Mutations in a minibinder against a nitrite reductase small subunit

The target is the nitrite reductase (NAD(P)H) small subunit from an Acidimicrobiales bacterium.

Target sequence: MSRWIRVVPTDDLIEGRGVCGLVGESCVAVFRLPGGSFAAVGGIDPRSGANVMAHGLTGSVEVDGQDVAFVASPLDKHRYRLDTGDALASDEPGLGCWPFRVVDDIVEVAAAVGEWVAPGPVVG

Starting binder sequence: SEEKKEMRELLEALEKMAKAVEEGKEKIDEKEKEKIIRKLEKLIEYLKENPERAKNVDNILSVFPRAIKALKKGKPTFSRIKNAILHIEVLLND

The two are predicted to dock like this:
Amino acid sequence: MSRWIRVVPTDDLIEGRGVCGLVGESCVAVFRLPGGSFAAVGGIDPRSGANVMAHGLTGSVEVDGQDVAFVASPLDKHRYRLDTGDALASDEPGLGCWPFRVVDDIVEVAAAVGEWVAPGPVVG
Amino acid sequence: SEEKKEMRELLEALEKMAKAVEEGKEKIDEKEKEKIIRKLEKLIEYLKENPERAKNVDNILSVFPRAIKALKKGKPTFSRIKNAILHIEVLLND
Repeated sequence: MSRWIRVVPTDDLIEGRGVCGLVGESCVAVFRLPGGSFAAVGGIDPRSGANVMAHGLTGSVEVDGQDVAFVASPLDKHRYRLDTGDALASDEPGLGCWPFRVVDDIVEVAAAVGEWVAPGPVVG
Repeated sequence: SEEKKEMRELLEALEKMAKAVEEGKEKIDEKEKEKIIRKLEKLIEYLKENPERAKNVDNILSVFPRAIKALKKGKPTFSRIKNAILHIEVLLND
């Protein structure tokens, strides 16, 4: 069963400023985009492991004739697409993106119903 | 339904690939990649023919074409596999 987690009212979202919410076991950063749409990407900077992406600088850049909204890590300025969470200019790991919807002016994000098995600790 | 069965098979295949990537395998079975690509293409086609299924989640279709592109280029990242899995899980449970 999908679980929809109420993260943030749309009225509390300001363009260029993300809000971090806990969705299941994941830190998810929710953004309002230019034009009034929204994005839900991972809050963890994959290069540092720090939960900082909600505080990243947003912007737009033209890629293949299309404006692409991005968020830049506040730590190293690496840019990630807000529509997919992908790293903008590399094959490196991205943020991930979460399914989201707007219901009653609240951004809701779906918690995973499947399970990812994290690698176990290294046994020396 | 037949559509749900197809989505569950796709989900299972993606979960296996995700585990392999997490375990650090450098080689992904090309036959498995082709199977996943075909299943993703069918899912996209189904959603185009059934737009009411795509309307329940504002970003449901943003991930699948990029997952196909990554699979055609080589080894997909864990993040891209995870993105696809999460969106398929929503389709299965809504």

All structures and binding outcomes here are computed predictions, and none has been measured.

1. L86->R replaces a leucine in the binder's helix 4 that rests against the target's W98, P99 and A112. Swapped into the starting design, it greatly boosts predicted binding and gives the new running best. Arginine still lies against W98 and P99 and adds a hydrogen bond to the target's C97 backbone, so it probably gains by combining a greasy stem with a polar tip.

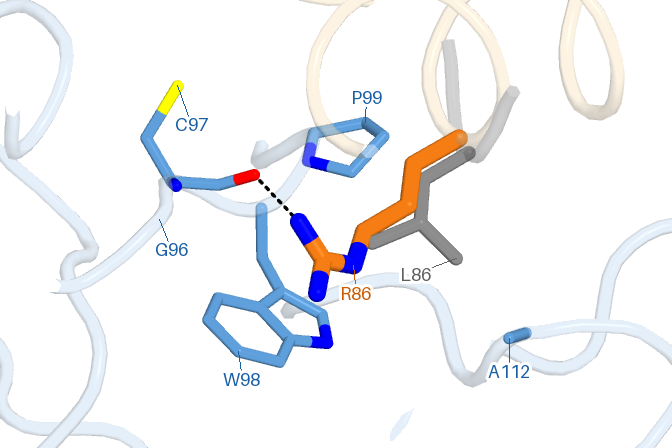
L86->R by target C97, W98 and P99, with the old side chain gray, the new one orange and target residues blue. These views use one predicted model apiece and draw its polar contacts as dashes; the text follows the consensus of the predictions, so the two can differ.

2. N83->A trims a helix 4 asparagine that hydrogen-bonds to the backbone of target T84 and C97 and touches G96 and C97. For this binder, the mutation is about neutral in the prediction, and N83 stays. Alanine keeps only the C97 packing, suggesting that the hydrogen bonds add little net benefit.

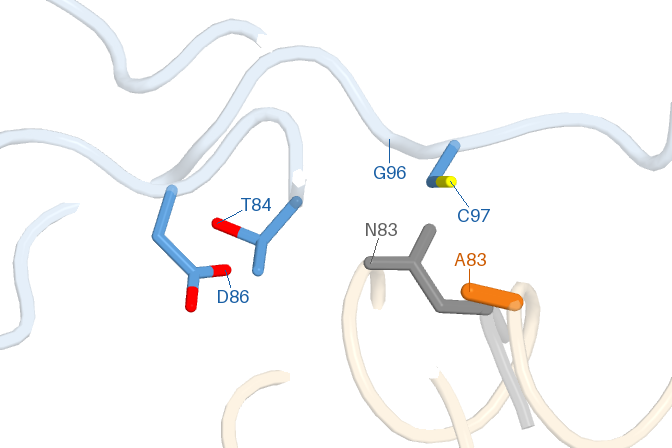
N83->A by target T84, G96 and C97.

3. R80->Y changes a helix 4 arginine that lies against target D86 and forms a salt bridge with it. With tyrosine, the binder is predicted to hold the target far less firmly, so R80 stays. The ring still touches D86 but cannot pair with its charge, which is the likely cost.

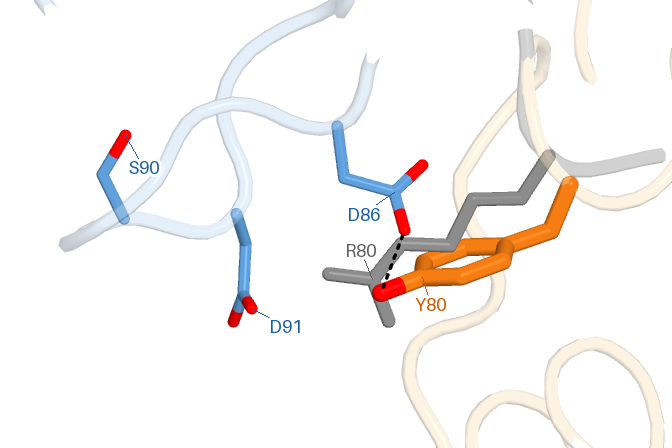
R80->Y by target D86, S90 and D91.

4. D94->L alters the binder's last residue, which hydrogen-bonds to target S2, including its backbone. In a word, the prediction is worse, and D94 is kept. Leucine makes no lasting contact, presumably because its side chain offers nothing to a polar partner.

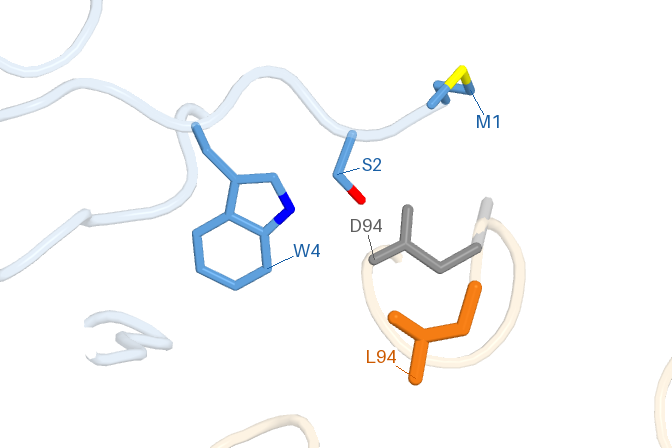
D94->L by target M1, S2 and W4.

5. R80->F puts phenylalanine in place of the arginine paired with target D86. Given this mutation, the binder is expected to bind far worse, and it is dropped. The model cannot place the binder with confidence. As with tyrosine, losing the positive charge is a plausible cause.

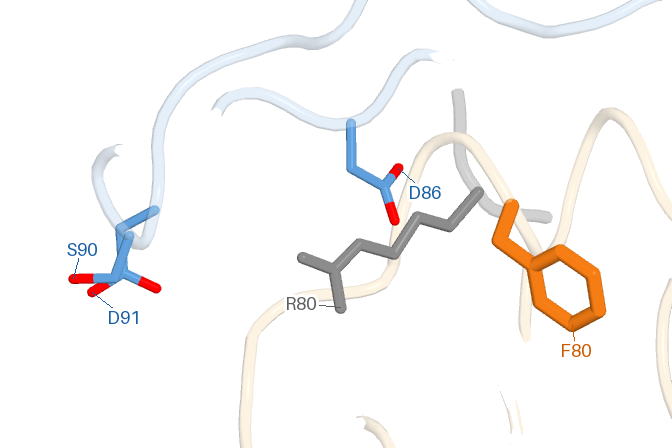
R80->F by target D86, S90 and D91.

6. N59->E alters a helix 3 asparagine that touches target F100 and hydrogen-bonds to the backbone of W98 and F100. The predicted grip loosens, and the running best stands. Glutamate keeps the F100 contact without the hydrogen bonds, while binder E89 picks up target A112. A negative charge may sit poorly beside the aromatic ring and backbone carbonyls.

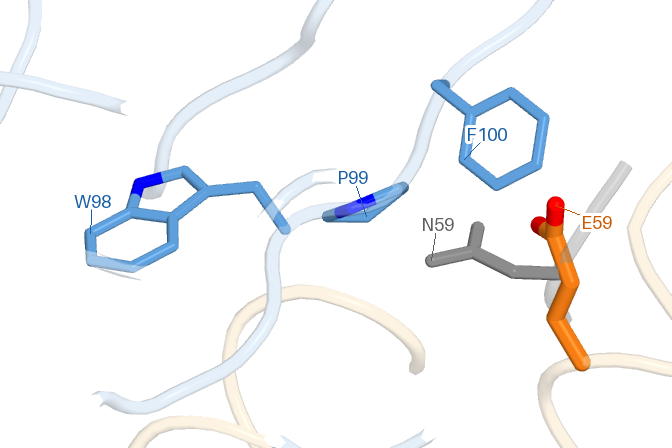
N59->E by target W98, P99 and F100.

7. N59->G removes that same side chain from beside target W98 and F100. Swapped into the running best, it leaves predicted binding about the same and is not adopted. Glycine has no steady contact, though binder E89 gains a hydrogen bond to the target's V113 backbone. The asparagine's hydrogen bonds appear dispensable, so their loss alone would not explain the glutamate result.

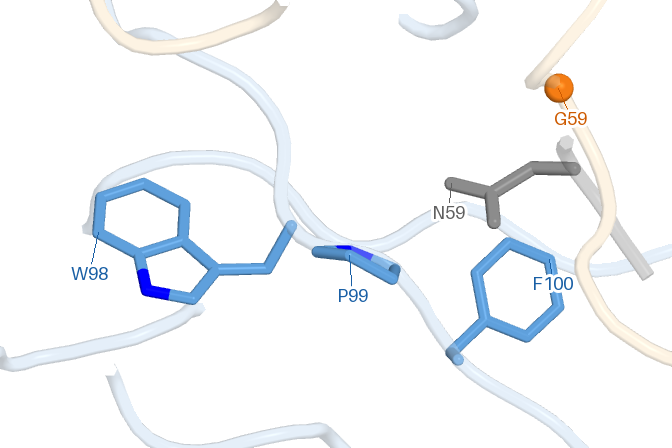
N59->G by target W98, P99 and F100.

8. N59->V sets a small branched hydrophobe where asparagine meets target W98 and F100. For this binder, the mutation is computed to be roughly neutral, and the running best is unchanged. Valine only grazes target D83 and may be too short to make use of F100.

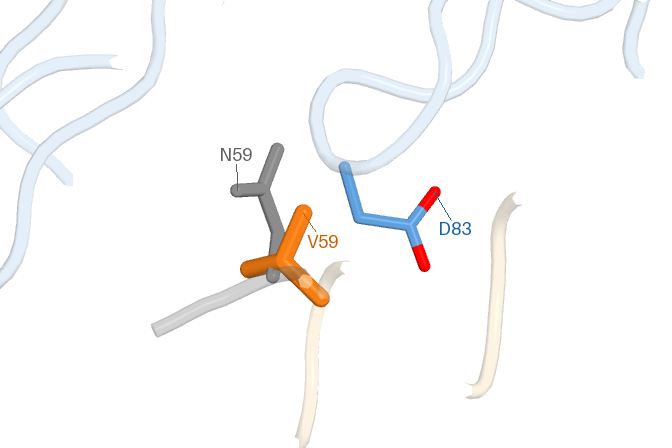
N59->V by target D83, with the old binder laid onto the new pose.

9. N59->I trades the asparagine's contacts with target W98 and F100 for a slightly longer branched side chain. With it, the binder holds the target more firmly in the prediction and becomes the running best. Isoleucine lies against F100, binder N56 joins it there, and binder N93 gains a hydrogen bond to target S2. A nonpolar group that reaches the ring seems to succeed where a charged or shorter one does not.

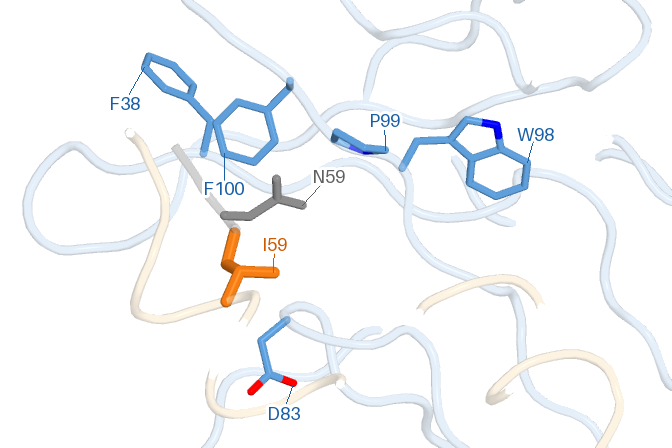
N59->I by target F38, D83, W98, P99 and F100.

10. R66->F replaces a helix 3 arginine that touches target R81, T84 and D86, forming a salt bridge with D86 despite the like charge of R81 nearby. The predicted verdict is far worse, and R66 stays. Phenylalanine keeps R81 and T84 but loses D86, probably the main cost. Elsewhere, binder H87 gains contact with target W98, and binder S79 leaves target G94.

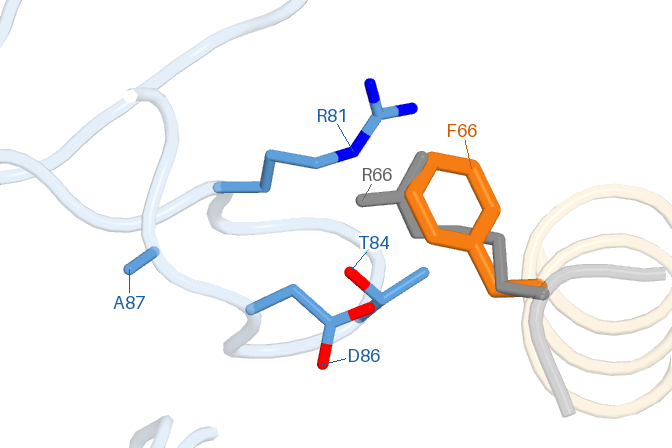
R66->F by target R81, T84 and D86.

11. R86->L restores the original leucine in place of the arginine that bonds to the target's C97 backbone and lies against W98 and P99. Given this reversal, the binder is expected to bind far worse, so R86 stays. No reliable pose emerges, which suggests that I59 cannot make up for losing the arginine.

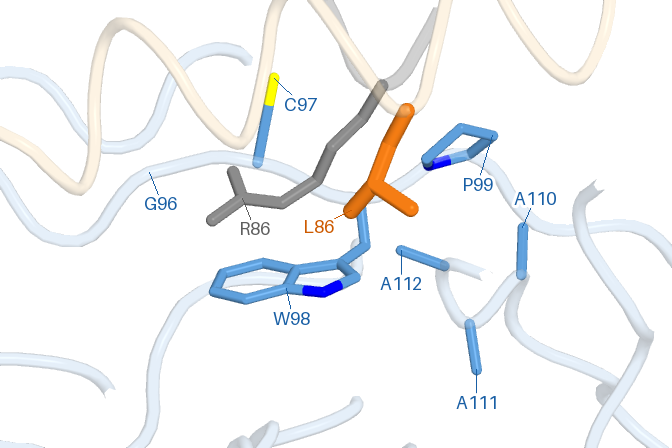
R86->L by target C97, W98, P99 and A112.

12. K19->N alters a helix 1 lysine that has no persistent contact with the target. The predicted grip stays much as it was, and the mutation is not kept. Asparagine makes no steady contact either, as fits a position outside the interface, although binder E89 gains contact with target A112.

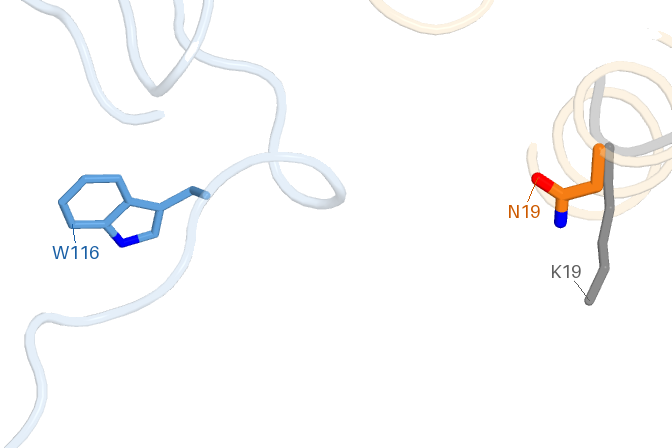
K19->N with target W116.

13. N83->K puts a long, charged side chain where asparagine meets target T84, G96 and C97. Swapped into the running best, it severely impairs predicted binding and is discarded. The model finds no convincing placement for the binder. Since alanine was tolerated, lysine's bulk or charge so close to the target backbone is the likelier problem than lost hydrogen bonds.

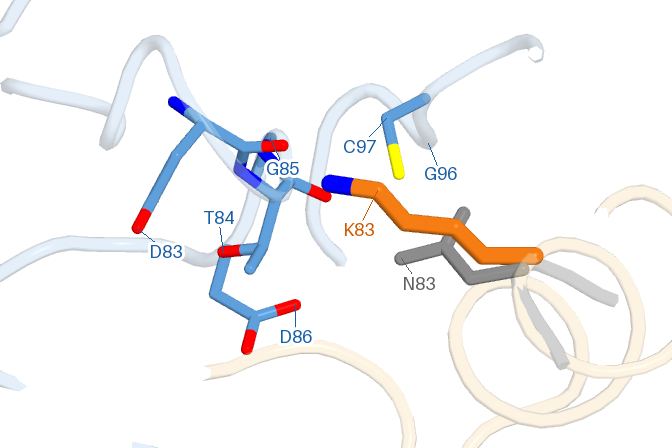
N83->K by target T84, G96 and C97, with the mutant laid onto the earlier design's pose.

14. R80->F again replaces the arginine paired with target D86, now in a binder carrying I59. For this binder too, it greatly hinders predicted binding, and R80 is retained. The pose is again uncertain, consistent with a continuing need for the salt bridge.

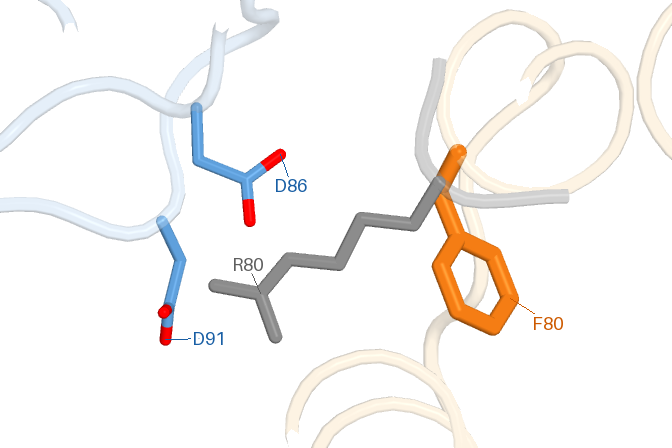
R80->F by target D86 and D91, with the mutant laid onto the earlier design's pose.

15. H87->F changes a helix 4 histidine that rests on target C97 and P99. With phenylalanine, the binder is predicted to hold the target more firmly, and this mutant becomes the running best. The ring keeps those contacts and adds W98, probably because a larger, less polar face suits this hydrophobic stretch. Binder K55 also reaches target W4 and R101, and binder V63 meets target T84, while binder N93 loses its hydrogen bond to target S2.

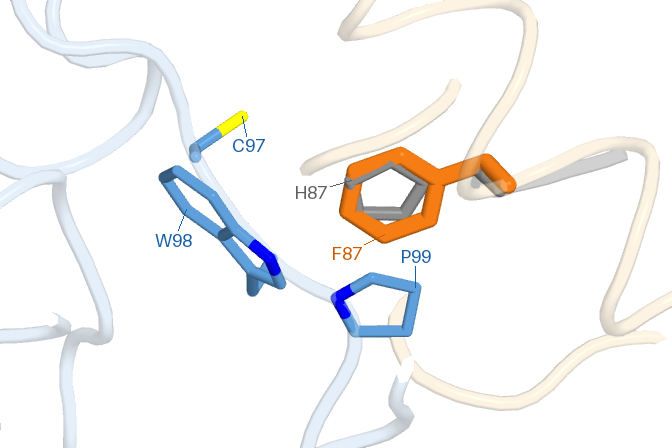
H87->F by target C97, W98 and P99.

16. R86->F substitutes an aromatic ring for the arginine at target C97, W98 and P99. In short, the prediction is far worse, and R86 stays. The binder has no dependable pose. Like leucine, phenylalanine cannot donate a side-chain hydrogen bond to the C97 backbone, so hydrophobic bulk alone seems insufficient.

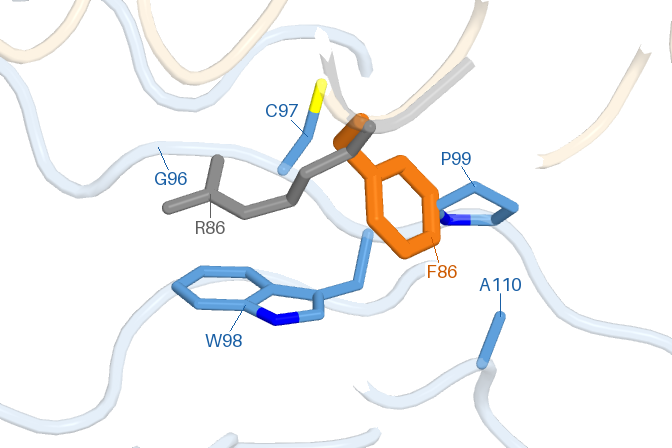
R86->F by target C97, W98 and P99, with the mutant laid onto the earlier design's pose.

17. R66->M puts a flexible, uncharged chain in place of the arginine that spans target R81, T84 and D86. Given methionine, the binder is expected to bind worse, and the mutation is dropped. It only brushes D86, though binder N93 regains its hydrogen bond to target S2. Relief from the charge of target R81 apparently does not repay the lost salt bridge and packing.

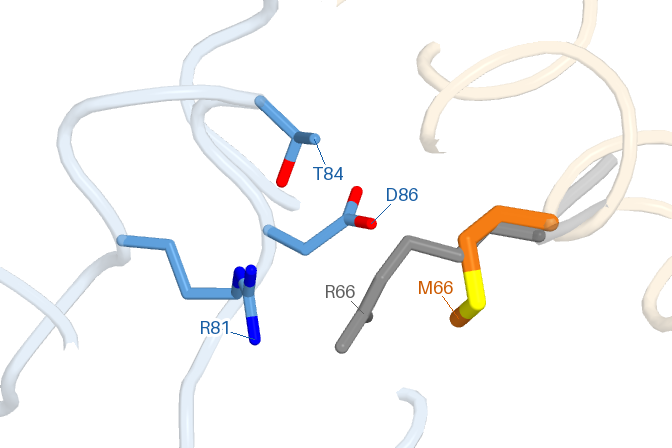
R66->M by target R81, T84 and D86.

18. R66->K offers a different positive side chain to the same target residues, R81, T84 and D86. The predicted grip loosens, so R66 remains. Lysine keeps the D86 salt bridge and still sits near R81, but the packing is gone, and binder S79 leaves target G94. Charge alone seems insufficient, and arginine's broad, flat tip probably matters too.

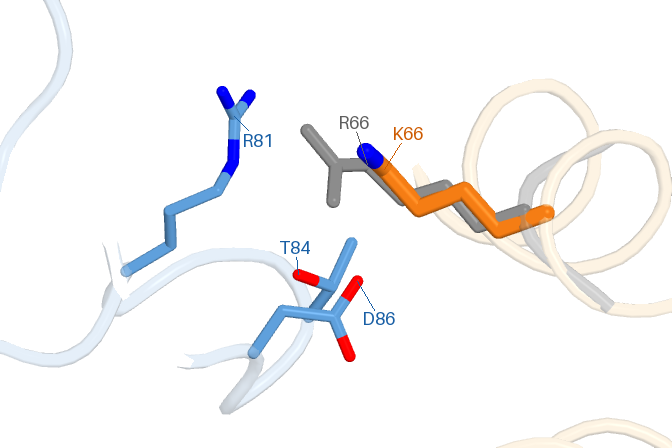
R66->K by target R81, T84 and D86.

The best design overall carries N59->I/L86->R/H87->F. It is predicted to bind far better than the starting design, with a confidently modelled interface.

Final binder sequence: SEEKKEMRELLEALEKMAKAVEEGKEKIDEKEKEKIIRKLEKLIEYLKENPERAKNVDIILSVFPRAIKALKKGKPTFSRIKNAIRFIEVLLND

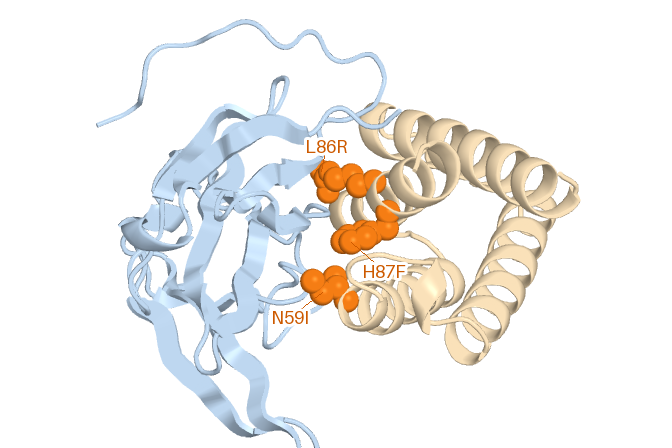
The final complex, with the target pale blue, the binder pale orange and the side chains that differ from the start as orange spheres.

The predictions favor a binder that covers the target's loop from C97 to P99 and the adjoining F100, chiefly from helices 3 and 4. Binder position 86 wants arginine, which combines packing with a backbone hydrogen bond. Position 87 prefers phenylalanine to histidine, and position 59 does best with isoleucine against target F100. Around the target's D86, the predictions favor arginine at both binder positions 66 and 80, with R80 also pairing with target D91 in the final model. Binder position 83 accepts a small residue, asparagine or alanine, and position 94 prefers aspartate to leucine near the target's N-terminus.

The mutations to avoid, on these predictions, are aromatic rings at binder positions 66 and 80, methionine or even lysine at 66, leucine or phenylalanine at 86, lysine at 83 and glutamate at 59.